Designing a minibinder for a HIT domain-containing protein

Target sequence: MQAYEVFRDNVSMAFLDSKPLFYGHTLLIPLAHYETLCDLPNELVQPIFANAKKLALAVKVAMSSDGILVLINNKVSQSVPHLHIHIIPRRFKDGLRGFLWPRKEYKTRDEVLSVQKAIREAFEKLGLW

Starting binder: DEMDDLRQFLGVAAEVSKVFGPGARKLLPALRRAARRYARSDRELAAFLRRADEVERIIDRNQ

Predicted structure:
């Protein structure tokens, strides 16, 4: 039950995932409890994403990886109901490529426009201007 | 395997409470709810909840 912490400041901390996708897979969490990104107060967004950037650089160097996947599961596939940002070192041909991206197509232009309109209307309804 | 993730985060709550207690306390109800959802047996759930109670006592001492 003990965490292997790699980073901490006043707003967040980071520790190794105990069952990593690839060695060096790291989790960054706010110290205060918020379930999803949608729940994170605006004042914490910038400092926590700045820390995600630092962590991505550190993990890439430490693991000599080709790249980094930064991922947040919000509700769906989120078994722990506390916001955690995955920082995952990636290599070309590491086997994860296509699994994440089951692509679909819109059948018509009207379908695209309807989805576009719905999202724009949600901004208005929620007061997110 | 969800229970393994929950056990890890329960340990994180204990570690954070030694230094930054208030945030760690509010995580516990969420972890208890998730454990009730994912536990595979009454024995597994009881063990998790006992550890959560122990972590809560640690948090209370650090407040």
């Amino acid at each position: 039950m003990q965490a292997y912490e790699v980073f901490r400041d006043n707003v967040s901390m980071a520790f190794l995932d105990s069952k990593p996708l690839f060695y060096g897979h790291t989790l960054l969490i706010p110290l205060a409890h918020y379930e999803t990104l949608c729940d994170l107060p605006n004042e914490l967004v910038q400092p926590i994403f700045a820390n995600a950037k630092k962590l991505a650089l550190a993990v890439k160097v430490a693991m000599s990886s080709d790249g980094i996947l930064v991922l947040i599961n919000n509700k769906v596939s989120q078994s722990v109901p506390h916001l955690h940002i995955h920082i995952i070192p990636r290599r070309f041909k590491d086997g994860l490529r296509g699994f994440l991206w089951p692509r679909k197509e819109y059948k018509t232009r009207d379908e695209v426009l309807s989805v576009q309109k719905a999202i724009r209307e949600a901004f208005e309804k929620l007061g997110l201007w | 395997d969800e229970m393994d993730d929950l056990r890890q985060f329960l340990g994180v709550a204990a570690e954070v409470s030694k230094v930054f207690g208030p945030g760690a306390r509010k995580l516990l109800p969420a972890l208890r709810r998730a454990a009730r959802r994912y536990a595979r047996s009454d024995r597994e759930l009881a063990a998790f909840l006992r550890r959560a109670d122990e972590v809560e006592r640690i948090i209370d001492r650090n407040q």

All structures and outcomes here are computed, and none is measured by experiment.

Trial 1. Q: In the starting binder, the first incumbent, Phe9 nestles among target Phe15, Leu27, Ile29, Val80, His82 and His84. Binder Gly11 grazes target Met1, and Arg51 has no steady contact. Should F9E+G11M+R51Y be avoided? A: Yes, predicted binding drops, and the variant cannot be placed reliably. A charge in Phe9's largely nonpolar pocket is the likeliest cause, though the changes are not separated.

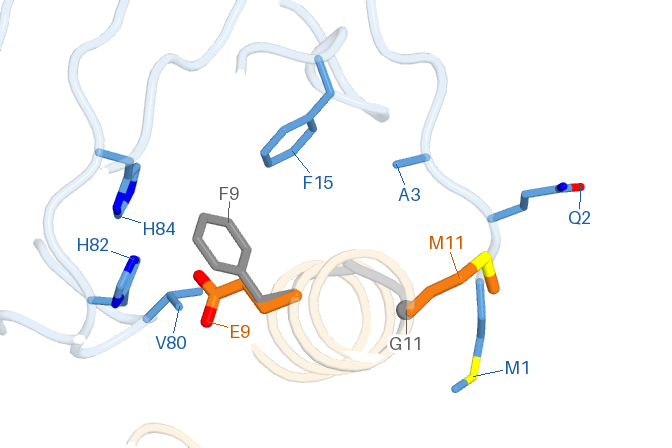
F9E and G11M laid onto the earlier pose near target Met1, Phe15 and Val80, with old side chains gray, new ones orange and target residues blue. Dashes in these pictures mark polar contacts in a single prediction; the text goes by what most predictions agree on, which may be fewer bonds.

Trial 2. Q: On the binder's first helix, Asp4 forms a salt bridge with target Lys19, while Asp5 hydrogen-bonds to target Ser79 near the like-charged Asp17. Arg51 has no regular partner. Is this binder improved by D4E+D5E+R51N? A: It appears not; predicted binding holds level. Glu4 touches Lys19 without the bridge, and Glu5 only skims Ser79 and Val80. Neither polar bond seems essential.

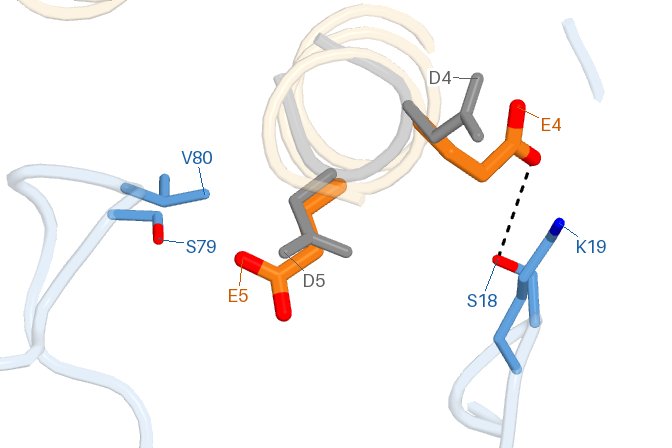
D4E and D5E with target Lys19, Ser79 and Val80.

Trial 3. Q: Binder Glu2 rests against target Ser79. In which direction does E2P shift affinity? A: Neither; predicted affinity is about unchanged. Pro2 keeps the contact, although binder Asp5 loses its hydrogen bond to Ser79. Proline is probably tolerated because it sits at the start of the helix.

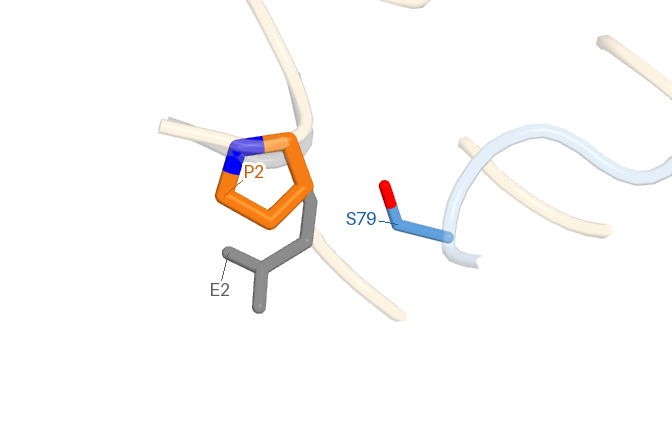
E2P beside target Ser79.

Trial 4. Q: Binder Leu10 makes no lasting target contact, and Phe20, in a loop, leans on target Leu31. How does L10A+F20Q compare with the incumbent? A: It probably matches it. Ala10 stays clear of the target and Gln20 still reaches Leu31, suggesting that this contact needs no aromatic ring.

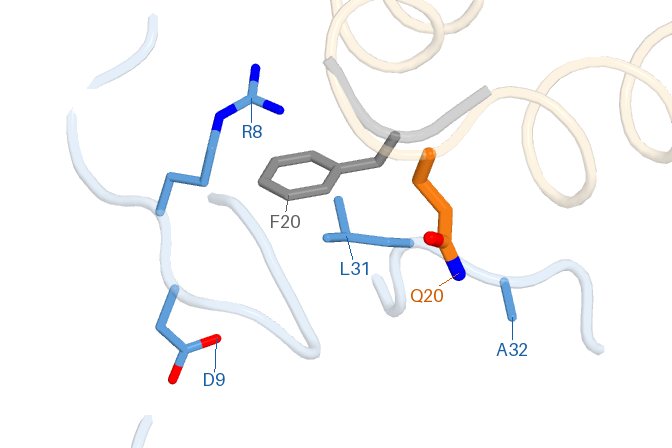
F20Q near target Leu31 and Ala32.

Trial 5. Q: Binder Arg7 brushes target Met1, and Phe20 lies against target Leu31. Would R7I+F20V outcompete the incumbent? A: Plausibly not; the predictions are evenly matched. Ile7 and Val20 keep those contacts, while binder Asp5 loses its bond to target Ser79. A smaller nonpolar residue apparently serves as well at position 20.

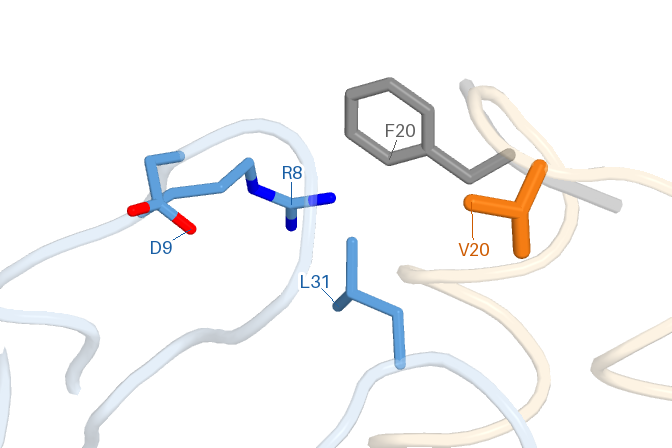
F20V near target Arg8, Asp9 and Leu31.

Trial 6. Q: Binder Glu2 meets target Ser79, and Phe20 meets target Leu31. Should E2P+F20K be avoided? A: No, it boosts predicted binding and becomes the incumbent. Pro2 only grazes Ser79, and Lys20 has no steady partner. Binder Lys26 gains target His33, Val12 loses target Met13, and Glu15 approaches the like-charged target Glu5. Since E2P alone is neutral, F20K probably matters, but these contacts do not explain the gain.

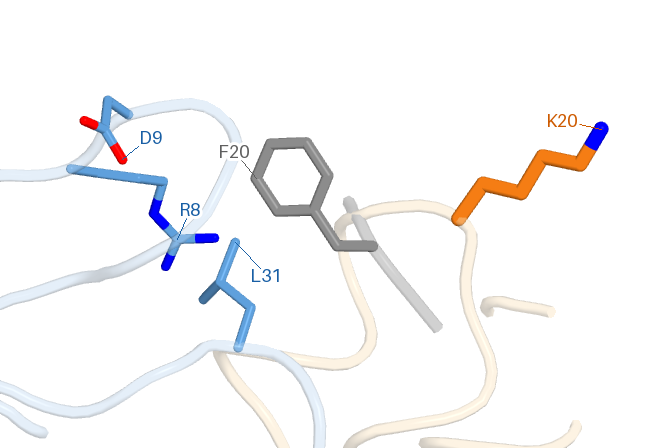
F20K near target Arg8, Asp9 and Leu31.

Trial 7. Q: On the first helix, binder Gln8 touches target Phe15 and hydrogen-bonds to Ser18 and the backbone of Leu16. Binder Glu15 sits near target Glu5. Is this binder improved by Q8Y+E15A? A: It appears not; predicted binding worsens. Tyr8 adds target Met1 and Ala3 and keeps the Leu16 bond, but loses those to Ser18. Ala15 skims target Arg8, and binder Phe9 loses target His82. The bulky ring may nudge the helix, though either change could be responsible.

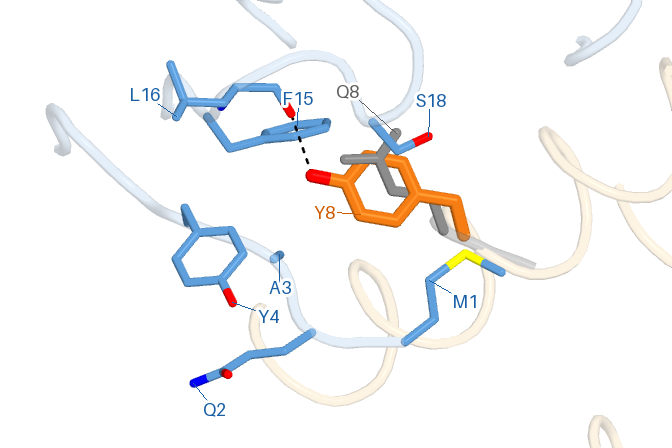
Q8Y among target Met1, Ala3, Phe15, Leu16 and Ser18.

Trial 8. Q: Binder Asp5 lies near target Asp17, Gln8 bonds to target Leu16 and Ser18, and Phe9 fills its pocket. Which way does D5L+Q8H+F9Y move affinity? A: Steeply downward in the prediction, with no dependable binding arrangement. Tyrosine's hydroxyl may suit the pocket poorly, but the other two changes could share the blame.

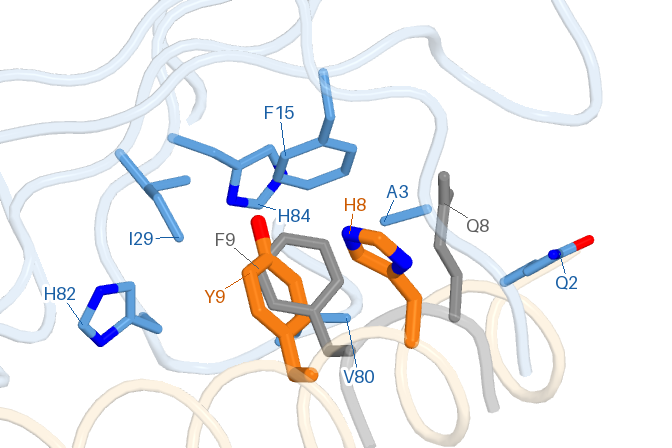
F9Y and Q8H near target Phe15, Ile29, Val80 and His84.

Trial 9. Q: Binder Gln8 has its hydrogen bonds beside target Phe15, Glu15 neighbors target Glu5, and Pro29, in the second helix, has no stable contact. How does Q8L+E15L+P29A fare against the incumbent? A: It probably outperforms it, and all three changes carry forward. Leu8 lies against target Ala3, Phe15 and Ser18, so the hydrogen bonds look dispensable. Leu15 trades a possible repulsion for contact with target Met13. Ala29 remains off the interface but may steady its helix. The separate contributions are unknown.

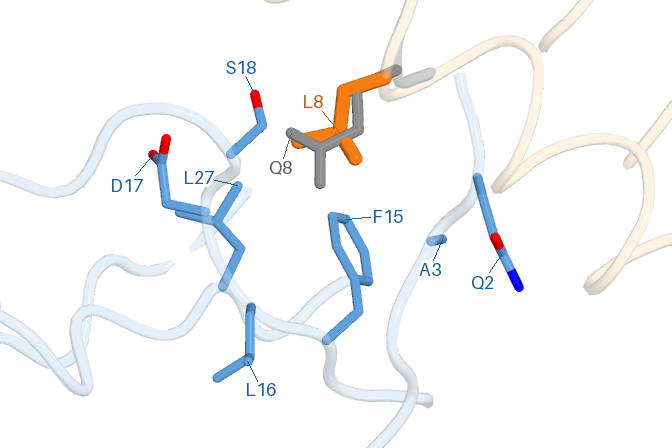
Q8L beside target Ala3, Phe15 and Ser18.

Trial 10. Q: Binder Val12 touches target Phe15. On the second helix, binder Leu27 touches target His82, and Ala30 lightly meets target His33 and Pro81. Would V12I+L27V+A30F outcompete the incumbent? A: No, it is predicted to lose badly, and its placement is uncertain. Larger side chains at 12 and 30 may crowd the interface, while Val27 may fall short of His82.

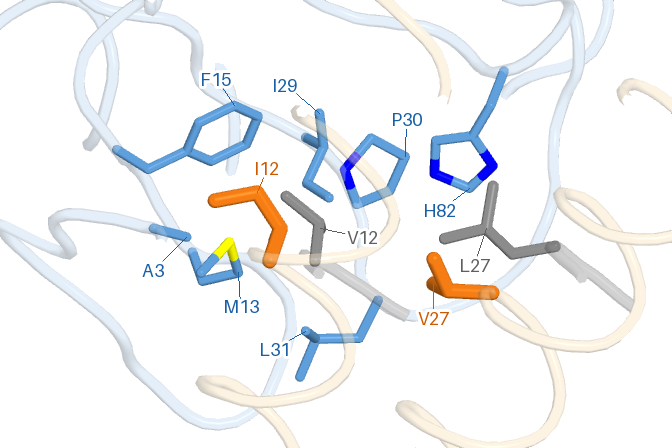
V12I and L27V near target Met13, Phe15 and His82.

Trial 11. Q: Binder Ala30 just reaches target His33 and Pro81. Should A30E be avoided? A: Yes, predicted binding falls. Glu30 presses against His33 but no longer touches Pro81. A long, charged side chain may fit poorly between these rings.

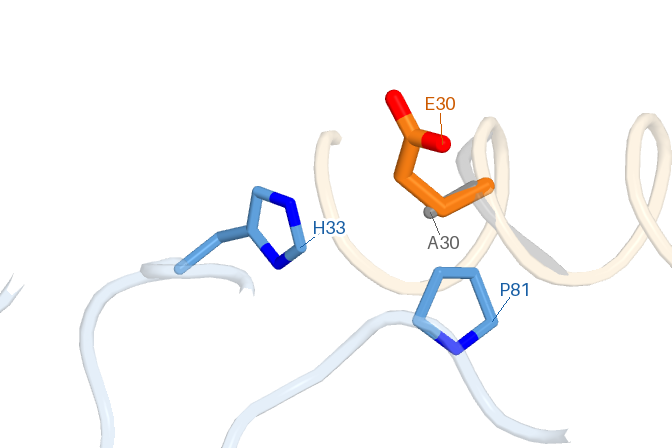
A30E beside target His33 and Pro81.

Trial 12. Q: Binder Asp4 pairs with target Lys19, and Arg51, in the third helix, grazes target Met1. Does D4E+R51L improve the binder? A: It appears not; the prediction hardly moves. Glu4 again touches Lys19 without a salt bridge, and Leu51 still grazes Met1. The bridge probably contributes little.

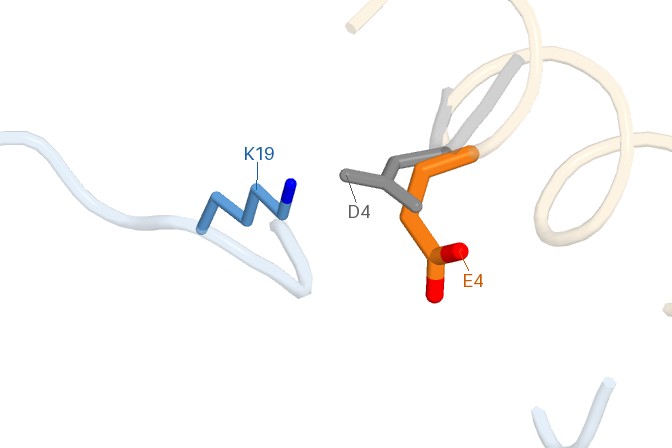
D4E beside target Lys19.

Trial 13. Q: Binder Ala30 sits lightly against target His33 and Pro81. In which direction does A30G shift affinity? A: Downward; predicted affinity drops. Gly30 retains only a faint contact with Pro81. Glycine removes a methyl group and may loosen the helix. With glutamate also worse, alanine seems to offer a suitable size and good helix support.

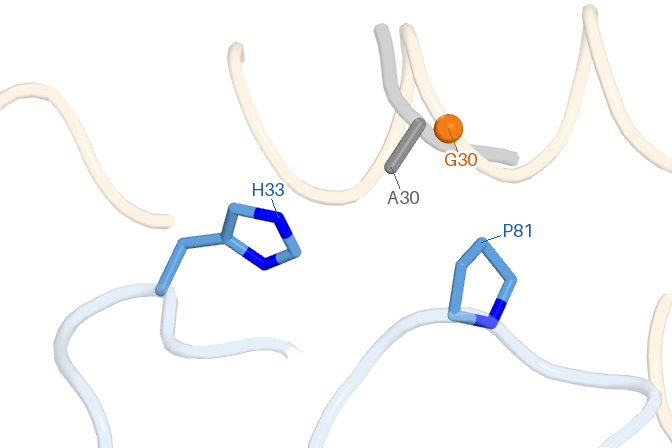
A30G beside target His33 and Pro81.

Trial 14. Q: Binder Leu6, Leu15 and Leu27 contact target Val80, Met13 and His82, respectively. How does L6F+L15F+L27R compare with the incumbent? A: It probably underperforms by a wide margin, and no reliable complex emerges. Two rigid rings and a positive charge may disrupt the leucines' fit, though no single change is isolated.

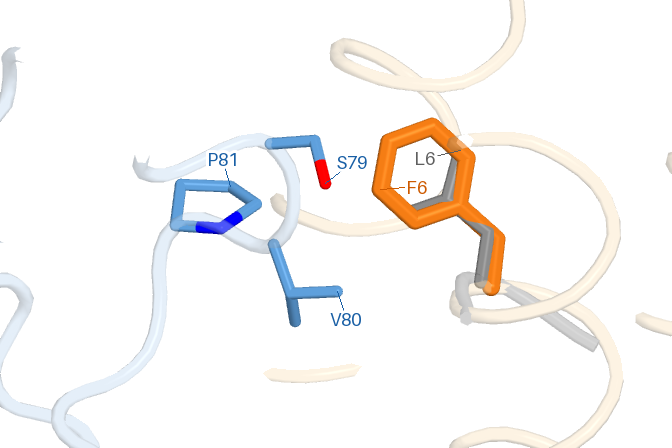
L6F laid onto the earlier pose near target Ser79, Val80 and Pro81.

Trial 15. Q: Binder Asp5 is close to target Asp17, while Lys18, later in the same helix, has no consistent contact. Would D5F+K18N outcompete the incumbent? A: No, predicted binding is far worse, with no trustworthy placement. Removing a like charge is apparently no guarantee of a gain. Both variants with a nonpolar residue at 5 fare badly, hinting at a preference for polarity, but Asn18 could also weaken the helix.

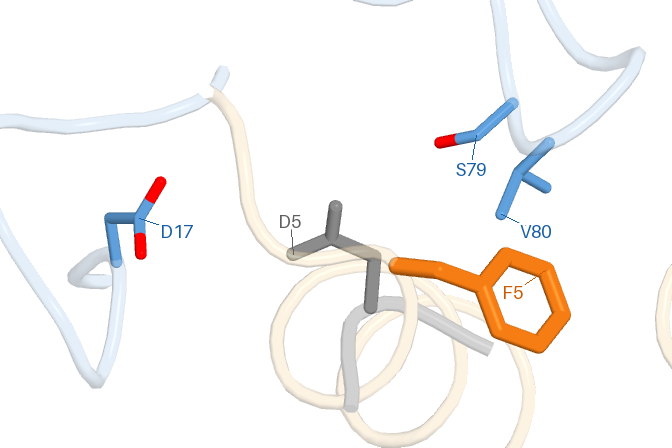
D5F near target Asp17, Ser79 and Val80.

Trial 16. Q: Binder Pro22, at the start of the second helix, makes no steady target contact. Should P22E be avoided? A: No, predicted binding improves, giving a new incumbent. Glu22 has no target partner either, but binder Val16 gains target Met13. The effect is probably indirect, perhaps because a negative charge suits the beginning of a helix.

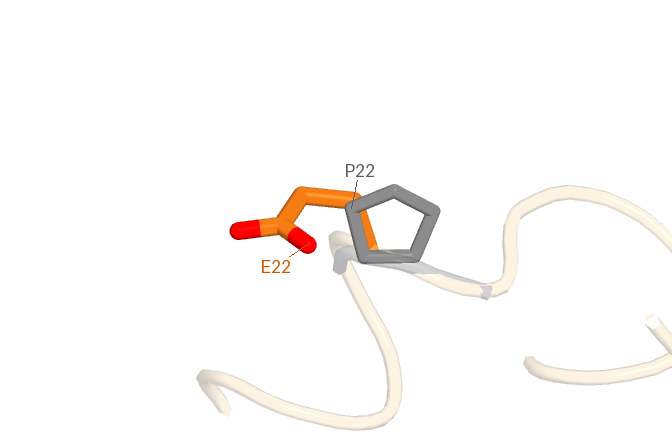
P22E, with no target residue close enough to be drawn.

Trial 17. Q: Binder Pro2 skims target Ser79, and Tyr38, on the second helix, rests against it. Is this binder improved by P2E+Y38F? A: It appears not; predicted binding weakens. Glu2 and Phe38 both contact Ser79, so the contacts offer little explanation. The earlier neutral swap at position 2 points tentatively to the loss of Tyr38's hydroxyl.

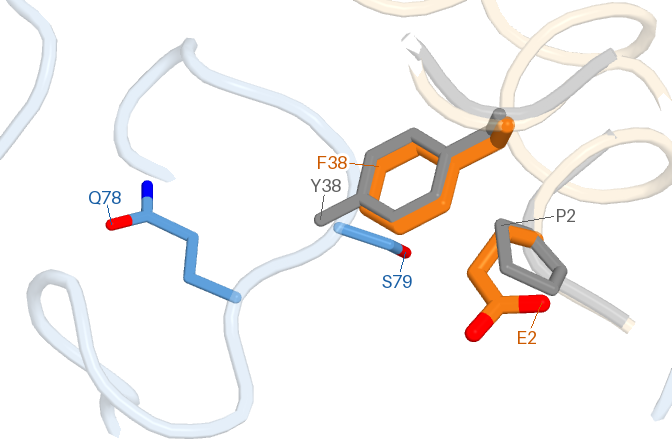
Y38F and P2E near target Gln78 and Ser79.

The best design comes from trial 16. It carries E2P+Q8L+E15L+F20K+P22E+P29A and is predicted to bind far better than the start, with a confidently modelled interface.

Final binder: DPMDDLRLFLGVAALVSKVKGEGARKLLAALRRAARRYARSDRELAAFLRRADEVERIIDRNQ

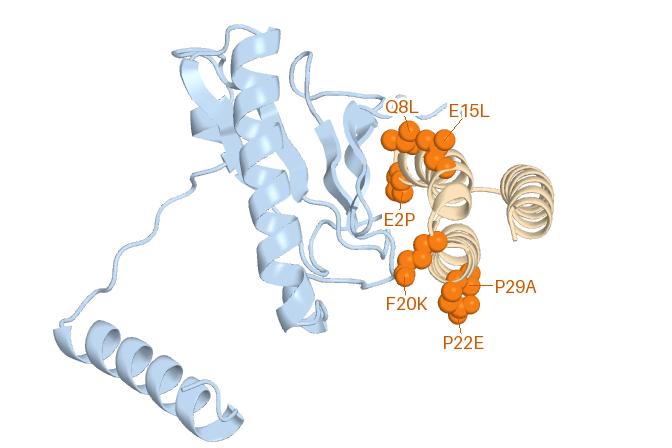
The final complex, with the target pale blue, the binder pale orange and side chains that differ from the start as orange spheres.

For this target, the predictions favor a largely nonpolar first helix. Binder Phe9 sits among target Phe15, Leu27, Ile29, Val80 and His84. Around it, medium-sized aliphatic side chains cover the surface: Leu6 on target Val80, Leu8 and Val12 on Phe15, Leu15 and Val16 on Met13, and Val19 on Arg8 and Leu31.

On the second helix, they favor keeping binder Leu27 against target His82, small alanines at 30 and 34 near target Pro81, and Tyr38 against target Ser79. Glutamate is preferred to proline at binder position 22. Lysine suits position 20, where in the final model it reaches target Leu31 and Ala32. Binder positions 4 and 5 accept either acid.

The predictions most clearly disfavor glycine or glutamate at binder position 30. On weaker evidence from combined changes, they also discourage replacing Phe9, Leu27 or Tyr38, putting nonpolar residues at 5, and adding bulk at 6, 12, 15 or 30 or a ring at 8.